Researcher: The target is a PAS domain S-box-containing protein from Bacteroidota, possibly one domain of it: MYFNLSPKSSTDTFSNLGLIHPLMIGNEFATPPIQLSEESQSDYEIICKYALKQKWTQWIDFKSYLKENTNTVVITDTRQIIRFASAGFERMTGYSTDFARGKSPKILQGKDTEPEVRANIREAIQKRQMIDAVLTNYRKNGEPYLCKVTIYPMFNKTEKLVNFLALESEVSE

The starting minibinder is: PLLFPPSEDDEYFYRLLKNLSDRDLDRLIALLKRRDPNFFGDDGDLFDDDEEFDDDAFESLAELEEIVEALLDIFRRGRR

Here is the predicted structure of the unmutated complex.
């Protein structure tokens, strides 16, 4: 049984925009669909909405990333104030995502956080460059942990910086 | 390519953001907000005024509505 395409969208709109018609997406890709938990699906939807609103010109496979519930996505504004943190944030840090919103990620740093790593991150942010780093952070209860962080500067269609995006996970020594 | 191949849903969003013009993205955002004023959460007052549509916008609006339905379907599928 074939689905009929809408007359208004018969080919030209999707073709001219380089988009795949929604009725054909599953037919062209044989990969199994990724099913997220309800929690991660909610986070994914918020991230997608944020990217659309900010008109990001870069993308990450967030669905695959969030399939691992220990992976954490953090979105800040250009002044590094947290605007969104995925549910993995609370599991990793002990701080609720509601508390984290409006805060600087500096709330996670402490006495033994490596000054050279902090300086490298600050420099990358100032230069609007991507950085990978591992640093010592502290949970709400004071316990130290190693955090692997990848920070991307996110730009819109007019090449204006609009966000920083951090992919975070706890790692072992 | 760093994180590719993406999931089918991520590939759709990537192509959407990459291939739509800044103006078409503004129109898409306005349509989403009209369908659901709370779609973007606490920043949902992004467009308190009407979007600037001309007469051609009615035809383009219908085309953009199909794109909106595809976006919403991605979210609906993920919830099932």
């Amino acid at each position: 049984m074939y689905f009929n395409l809408s007359p208004k969208s018969s080919t030209d709109t999707f073709s001219n925009l380089g988009l795949i018609h929604p009725l054909m997406i599953g037919n062209e890709f044989a990969t199994p669909p990724i099913q997220l938990s309800e929690e991660s699906q909610s986070d994914y939807e918020i991230i997608c909405k944020y990217a659309l609103k900010q008109k990001w010109t870069q993308w990450i496979d967030f669905k695959s990333y969030l399939k691992e519930n220990t992976n954490t996505v953090v979105i800040t504004d250009t002044r590094q104030i947290i605007r969104f943190a995925s549910a993995g944030f609370e599991r990793m840090t002990g701080y609720s995502t509601d508390f984290a919103r409006g805060k600087s990620p500096k709330i996670l740093q402490g006495k033994d956080t490596e000054p050279e790593v902090r300086a490298n991150i600050r420099e990358a942010i100032q230069k609007r460059q991507m950085i990978d780093a591992v640093l010592t952070n502290y949970r709400k209860n004071g316990e130290p942990y190693l955090c692997k962080v990848t920070i991307y500067p996110m730009f819109n269609k007019t090449e204006k910086l609009v966000n920083f995006l951090a992919l975070e996970s706890e790692v072992s020594e | 390519p760093l994180l590719f191949p993406p999931s089918e849903d991520d590939e759709y969003f990537y192509r959407l953001l990459k291939n739509l013009s800044d103006r078409d993205l503004d129109r898409l955002i306005a349509l989403l907000k009209r369908r659901d004023p709370n779609f973007f959460g606490d920043d949902g007052d992004l467009f308190d005024d009407d979007e600037e549509f001309d007469d051609d916008a009615f035809e383009s609006l219908a085309e953009l509505e199909e794109i909106v339905e595809a976006l919403l379907d991605i979210f609906r599928r993920g919830r099932r």

Modeller: Every structure and outcome here is predicted, and none is measured.

Researcher: The binder's loop residue S7 rests against target I34 and makes a backbone hydrogen bond to D61. Would swapping the parent for the S7W mutant improve our hit?

Modeller: No, it is a predicted setback. W7 finds no stable contact, the pose shifts, and binder D10 loses its hydrogen bonding to target W59. The bulky ring probably fits poorly where serine sat.

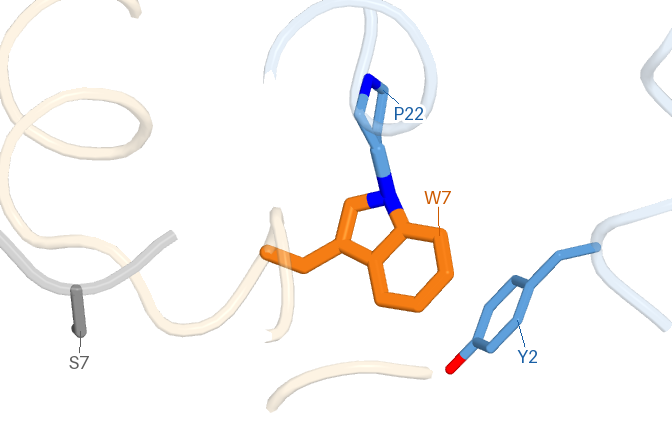
S7W near target Y2 and P22, with the old side chain gray, the new one orange and target residues blue. Throughout, dashed lines are the polar contacts of just the one model drawn; only those that persist from model to model count as bonds in the text.

Researcher: The binder's terminal R80 only grazes target Q35. True or false: with R80G, it no longer binds as well as the parent.

Modeller: False; it is predicted to bind about as well. Glycine makes no lasting contact, suggesting that the arginine contributes little. The parent stays.

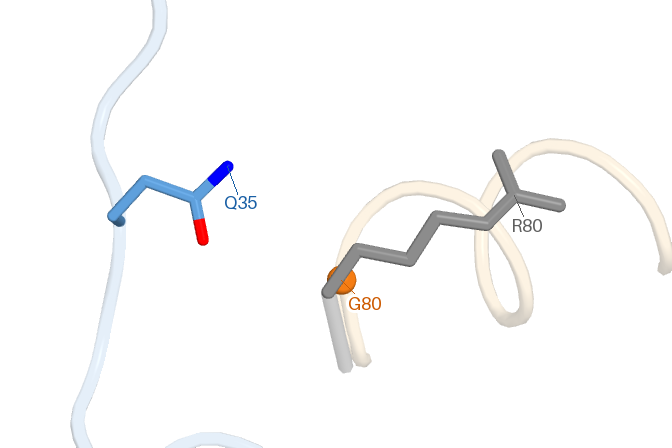
R80G beside target Q35.

Researcher: F13, in binder helix 1, lies against target C48 and W59. Does F13R improve recognition?

Modeller: No, predicted recognition worsens sharply. The mutant cannot be placed reliably, so its contacts are unknown, but burying a charge on this nonpolar patch is probably costly.

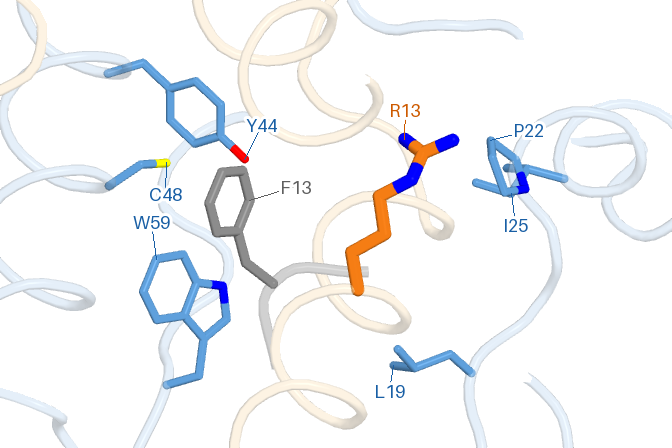
F13R laid onto the parent's pose, near target Y44, C48 and W59.

Researcher: In the same helix, D10 hydrogen-bonds to target Y44, W59 and the backbone of K63, despite sitting near the like-charged D61. What is the expected outcome of D10F?

Modeller: Probably much diminished binding. The pose shifts and F10 settles on target C48 and W59, while binder F13 leaves C48. Binder D9 and E11 pick up hydrogen bonds to target Y44 and W59 respectively, but these apparently cannot replace the aspartate's network.

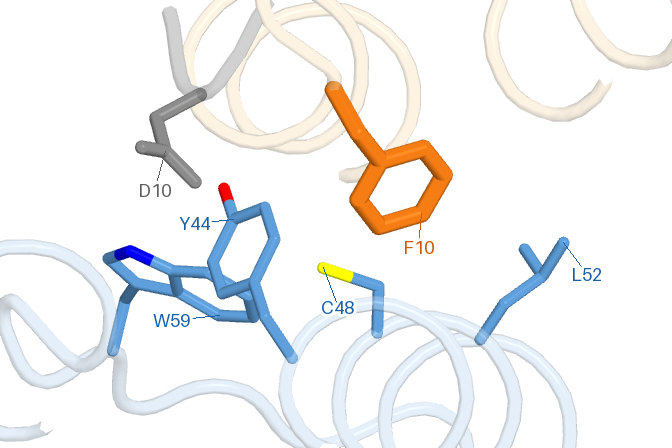
D10F with target Y44, C48, L52 and W59.

Researcher: Binder L17, also in helix 1, nestles among target A51, L52 and W59, with a backbone hydrogen bond to K157. How would L17Y change engagement?

Modeller: It greatly weakens predicted engagement, and no dependable pose emerges. The site likely cannot accommodate a larger ring with a polar tip.

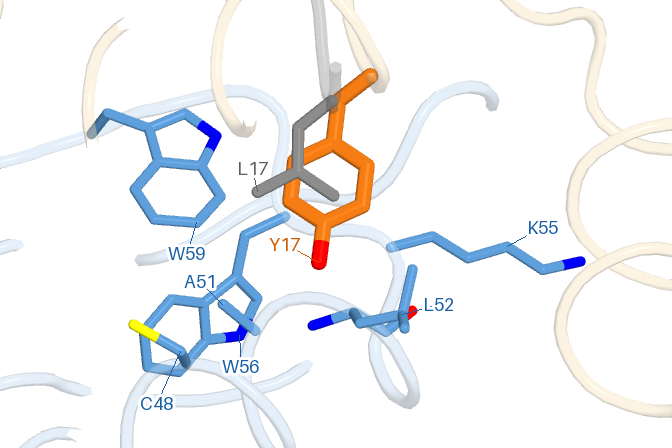
L17Y among target A51, L52, W56 and W59.

Researcher: Back at binder F13, on target C48 and W59, would trading the parent for F13M improve our hit?

Modeller: Yes, it is a predicted improvement, and this mutant becomes the parent. M13 keeps those contacts and reaches target L52. A flexible, nonpolar chain may fit the patch better than a rigid ring, without the penalty of arginine's charge.

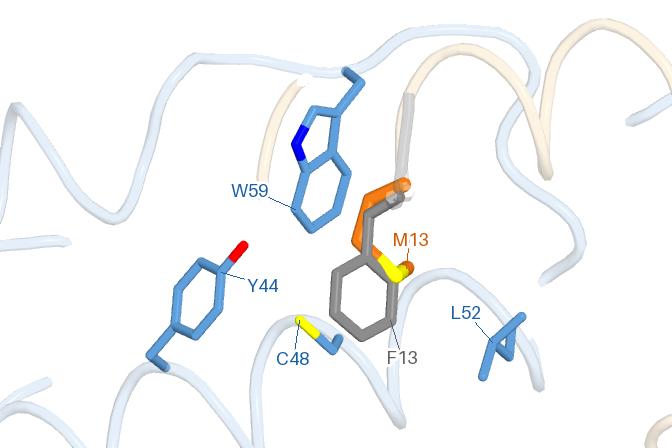
F13M with target Y44, C48, L52 and W59.

Researcher: Binder L17 still sits against target A51, L52 and W59. True or false: L17A binds less well than the new parent.

Modeller: True, it is predicted to bind far less well. Alanine retains only the backbone hydrogen bond to target K157, and the pose moves. Together with the tyrosine result, this suggests that the site needs filling with something about leucine's size.

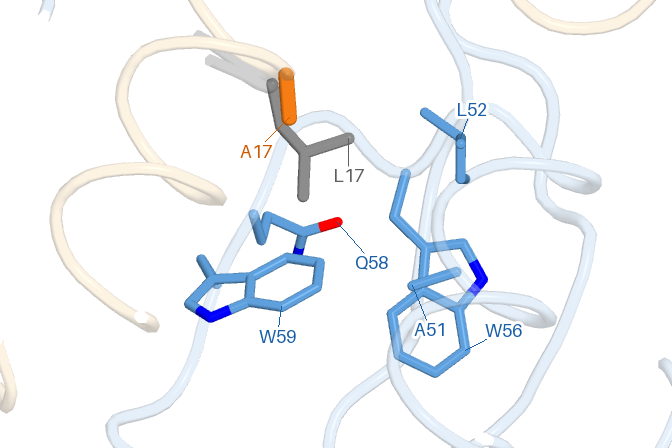
L17A facing target A51, L52 and W59.

Researcher: P6, in the binder's opening loop, leans on target D61. Does P6K confer better recognition?

Modeller: No; predicted recognition is essentially unaffected, so the parent stays. Lysine only brushes target T31 and D61, forming no salt bridge despite the opposite charge nearby.

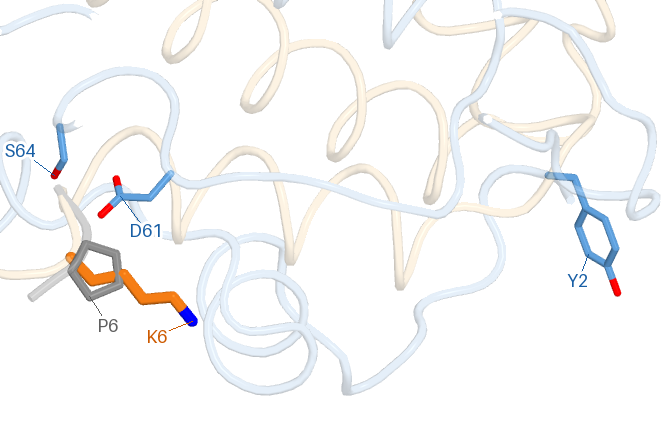
P6K near target D61 and S64.

Researcher: What outcome is expected from P6E, which puts an acid in place of that proline on target D61?

Modeller: Probably unchanged binding. The pose shifts, and E6 makes a backbone hydrogen bond to target D61 while bringing like charges together. Those effects may cancel.

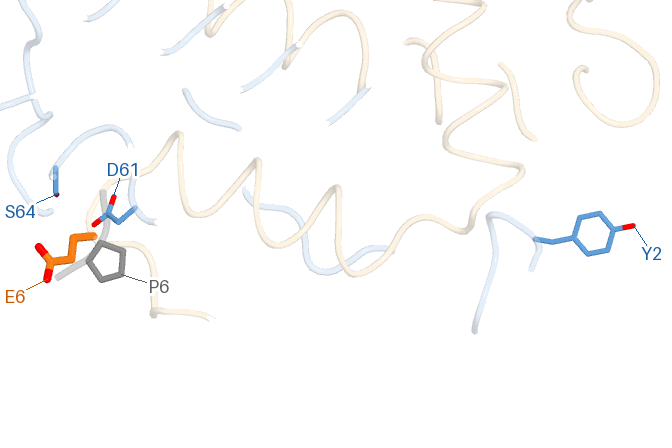
P6E near target D61 and S64.

Researcher: How would P6H, at the same contact with target D61, change engagement?

Modeller: It leaves modelled engagement about the same, although the pose moves. Histidine merely skims target T31 and D61. With such different replacements tolerated, this side chain seems to matter little. The parent keeps proline.

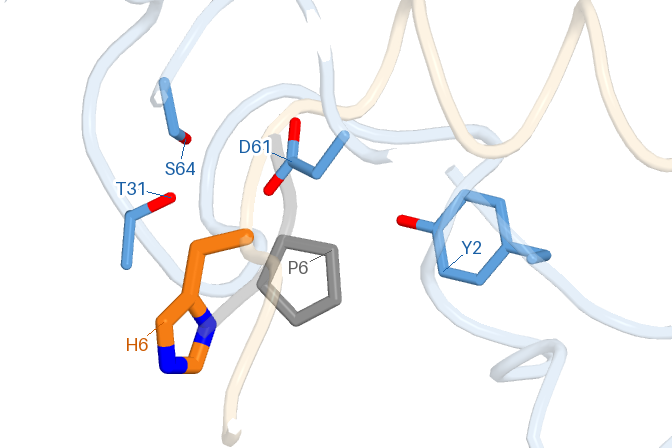
P6H with target T31, D61 and S64.

Researcher: Binder loop residue D43 has no consistent contact with the target. Would the D43W mutant be a better hit than the parent?

Modeller: No, it is predicted to be a lateral change. Tryptophan lies against target Y50 and K53, but this contact may be too peripheral to help.

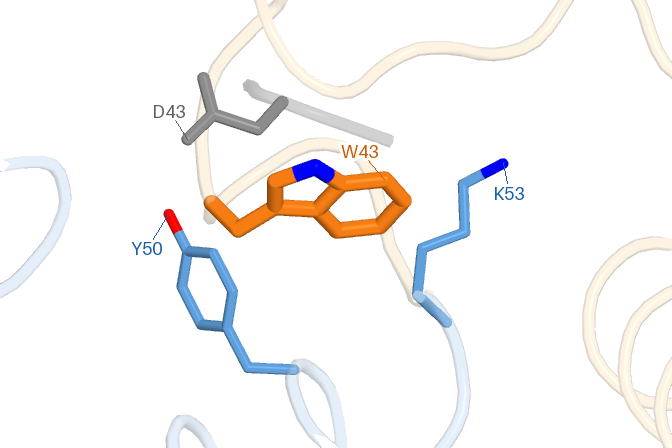
D43W beside target Y50 and K53.

Researcher: True or false: with D43V at that same unengaged position, the binder falls behind the parent.

Modeller: False; computed binding is about as good. Valine meets target K49 and Y50, and binder D42 reaches target I46, while binder L16 and N19 lose interactions with target L19 and L17. Gains and losses may balance, and D43 stays.

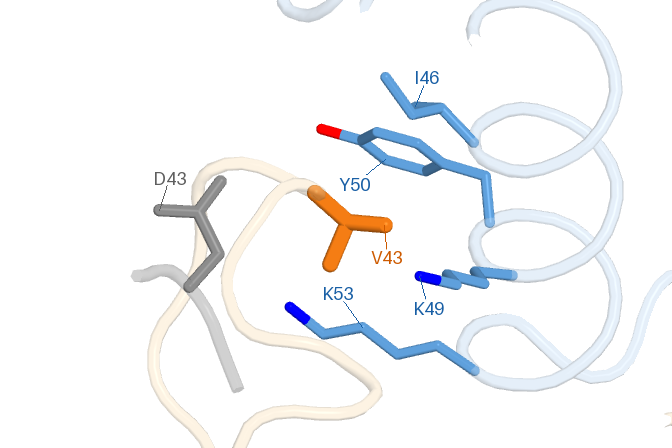
D43V with target I46, K49, Y50 and K53.

Researcher: Binder N19, in helix 1, touches target L17 and hydrogen-bonds to its backbone. Binder loop residue F39 rests on target K49, with a backbone hydrogen bond, and F75 in helix 3 covers target E45, C48 and K49. Do N19L, F39Q and F75H together improve recognition?

Modeller: No, predicted recognition is far worse, with no trustworthy pose. Making both phenylalanines more polar may weaken packing around target K49, but no single mutation can be blamed.

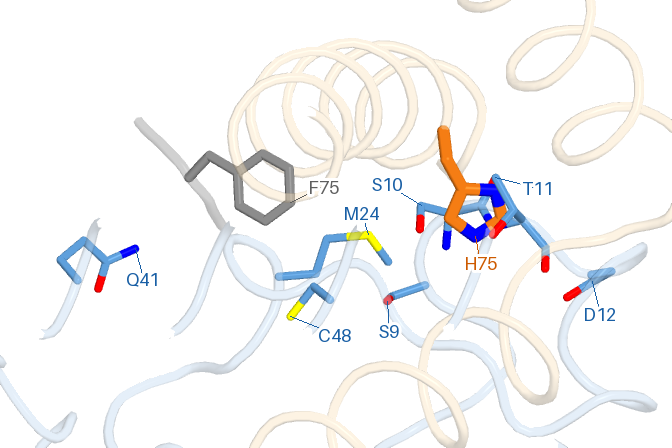
F75H laid onto the parent's pose, near target D12, Q41 and C48.

Researcher: Binder loop residue L20 makes a backbone hydrogen bond to target K157, L25 in helix 2 lies along target K55 and K157, and F75 contacts target E45, C48 and K49. What is expected from combining L20F, L25R and F75R?

Modeller: Probably greatly diminished binding. The mutant has no reliable placement. Arginines beside the target's lysines could be repelled, though their effects cannot be separated from that of L20F.

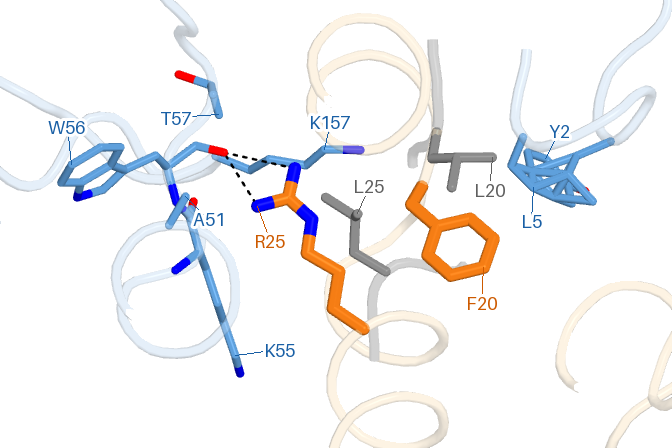
L25R and L20F near target A51, K55, W56 and K157.

Researcher: In the parent, P6 touches target D61, S7 touches target I34 and K63, and F75 sits on target E45, C48 and K49. How would P6K, S7D and F75L together change engagement?

Modeller: They strengthen predicted engagement, and all are kept. In a shifted pose, D7 retains serine's packing and adds a salt bridge to target K63 and a hydrogen bond to the I34 backbone. L75 keeps phenylalanine's partners. It and binder I74 gain backbone hydrogen bonds to target Q41, and binder L71 reaches target L52.

K6 only grazes target T31 and D61. Since P6K alone is neutral, the gain plausibly comes from S7D, F75L or the combination, but neither mutation is isolated.

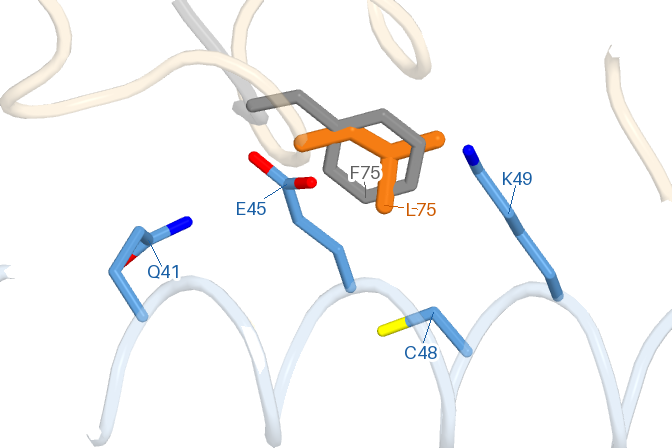
F75L with target Q41, E45, C48 and K49.

Researcher: Which design is best overall?

Modeller: The one carrying P6K, S7D, F13M and F75L, which has a confidently modelled interface and is predicted to bind better than the start: PLLFPKDEDDEYMYRLLKNLSDRDLDRLIALLKRRDPNFFGDDGDLFDDDEEFDDDAFESLAELEEIVEALLDILRRGRR

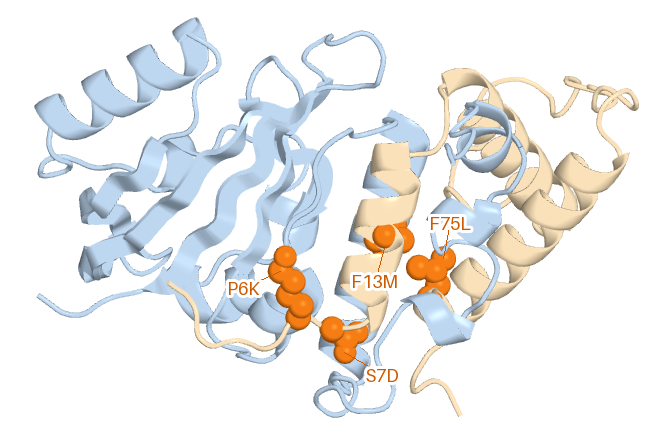
The final complex, with the target pale blue, the binder pale orange and the side chains that differ from the start as orange spheres.

Researcher: What does this target want from a binder?

Modeller: The predictions favor well-fitted nonpolar side chains on target C48, A51, L52 and W59: methionine at binder position 13 and leucine at 17. Beside that patch, they favor aspartate at 10, hydrogen-bonding to target Y44 and W59. The best design also has leucine at 75 and phenylalanines at 39 and 40 around target K49. Its acids pair with lysines, D7 and D9 with target K63 and D22 and D26 with target K55, though the individual worth of these surrounding contacts is untested.

The predictions argue against arginine at binder position 13, alanine or tyrosine at 17, and bulky aromatics at 7 or 10. Combinations that replace nonpolar packing near target K49 and K55 with polar or positive groups also fare badly. Binder positions 6, 43 and 80 tolerate the substitutions tried, but show no predicted gain on their own.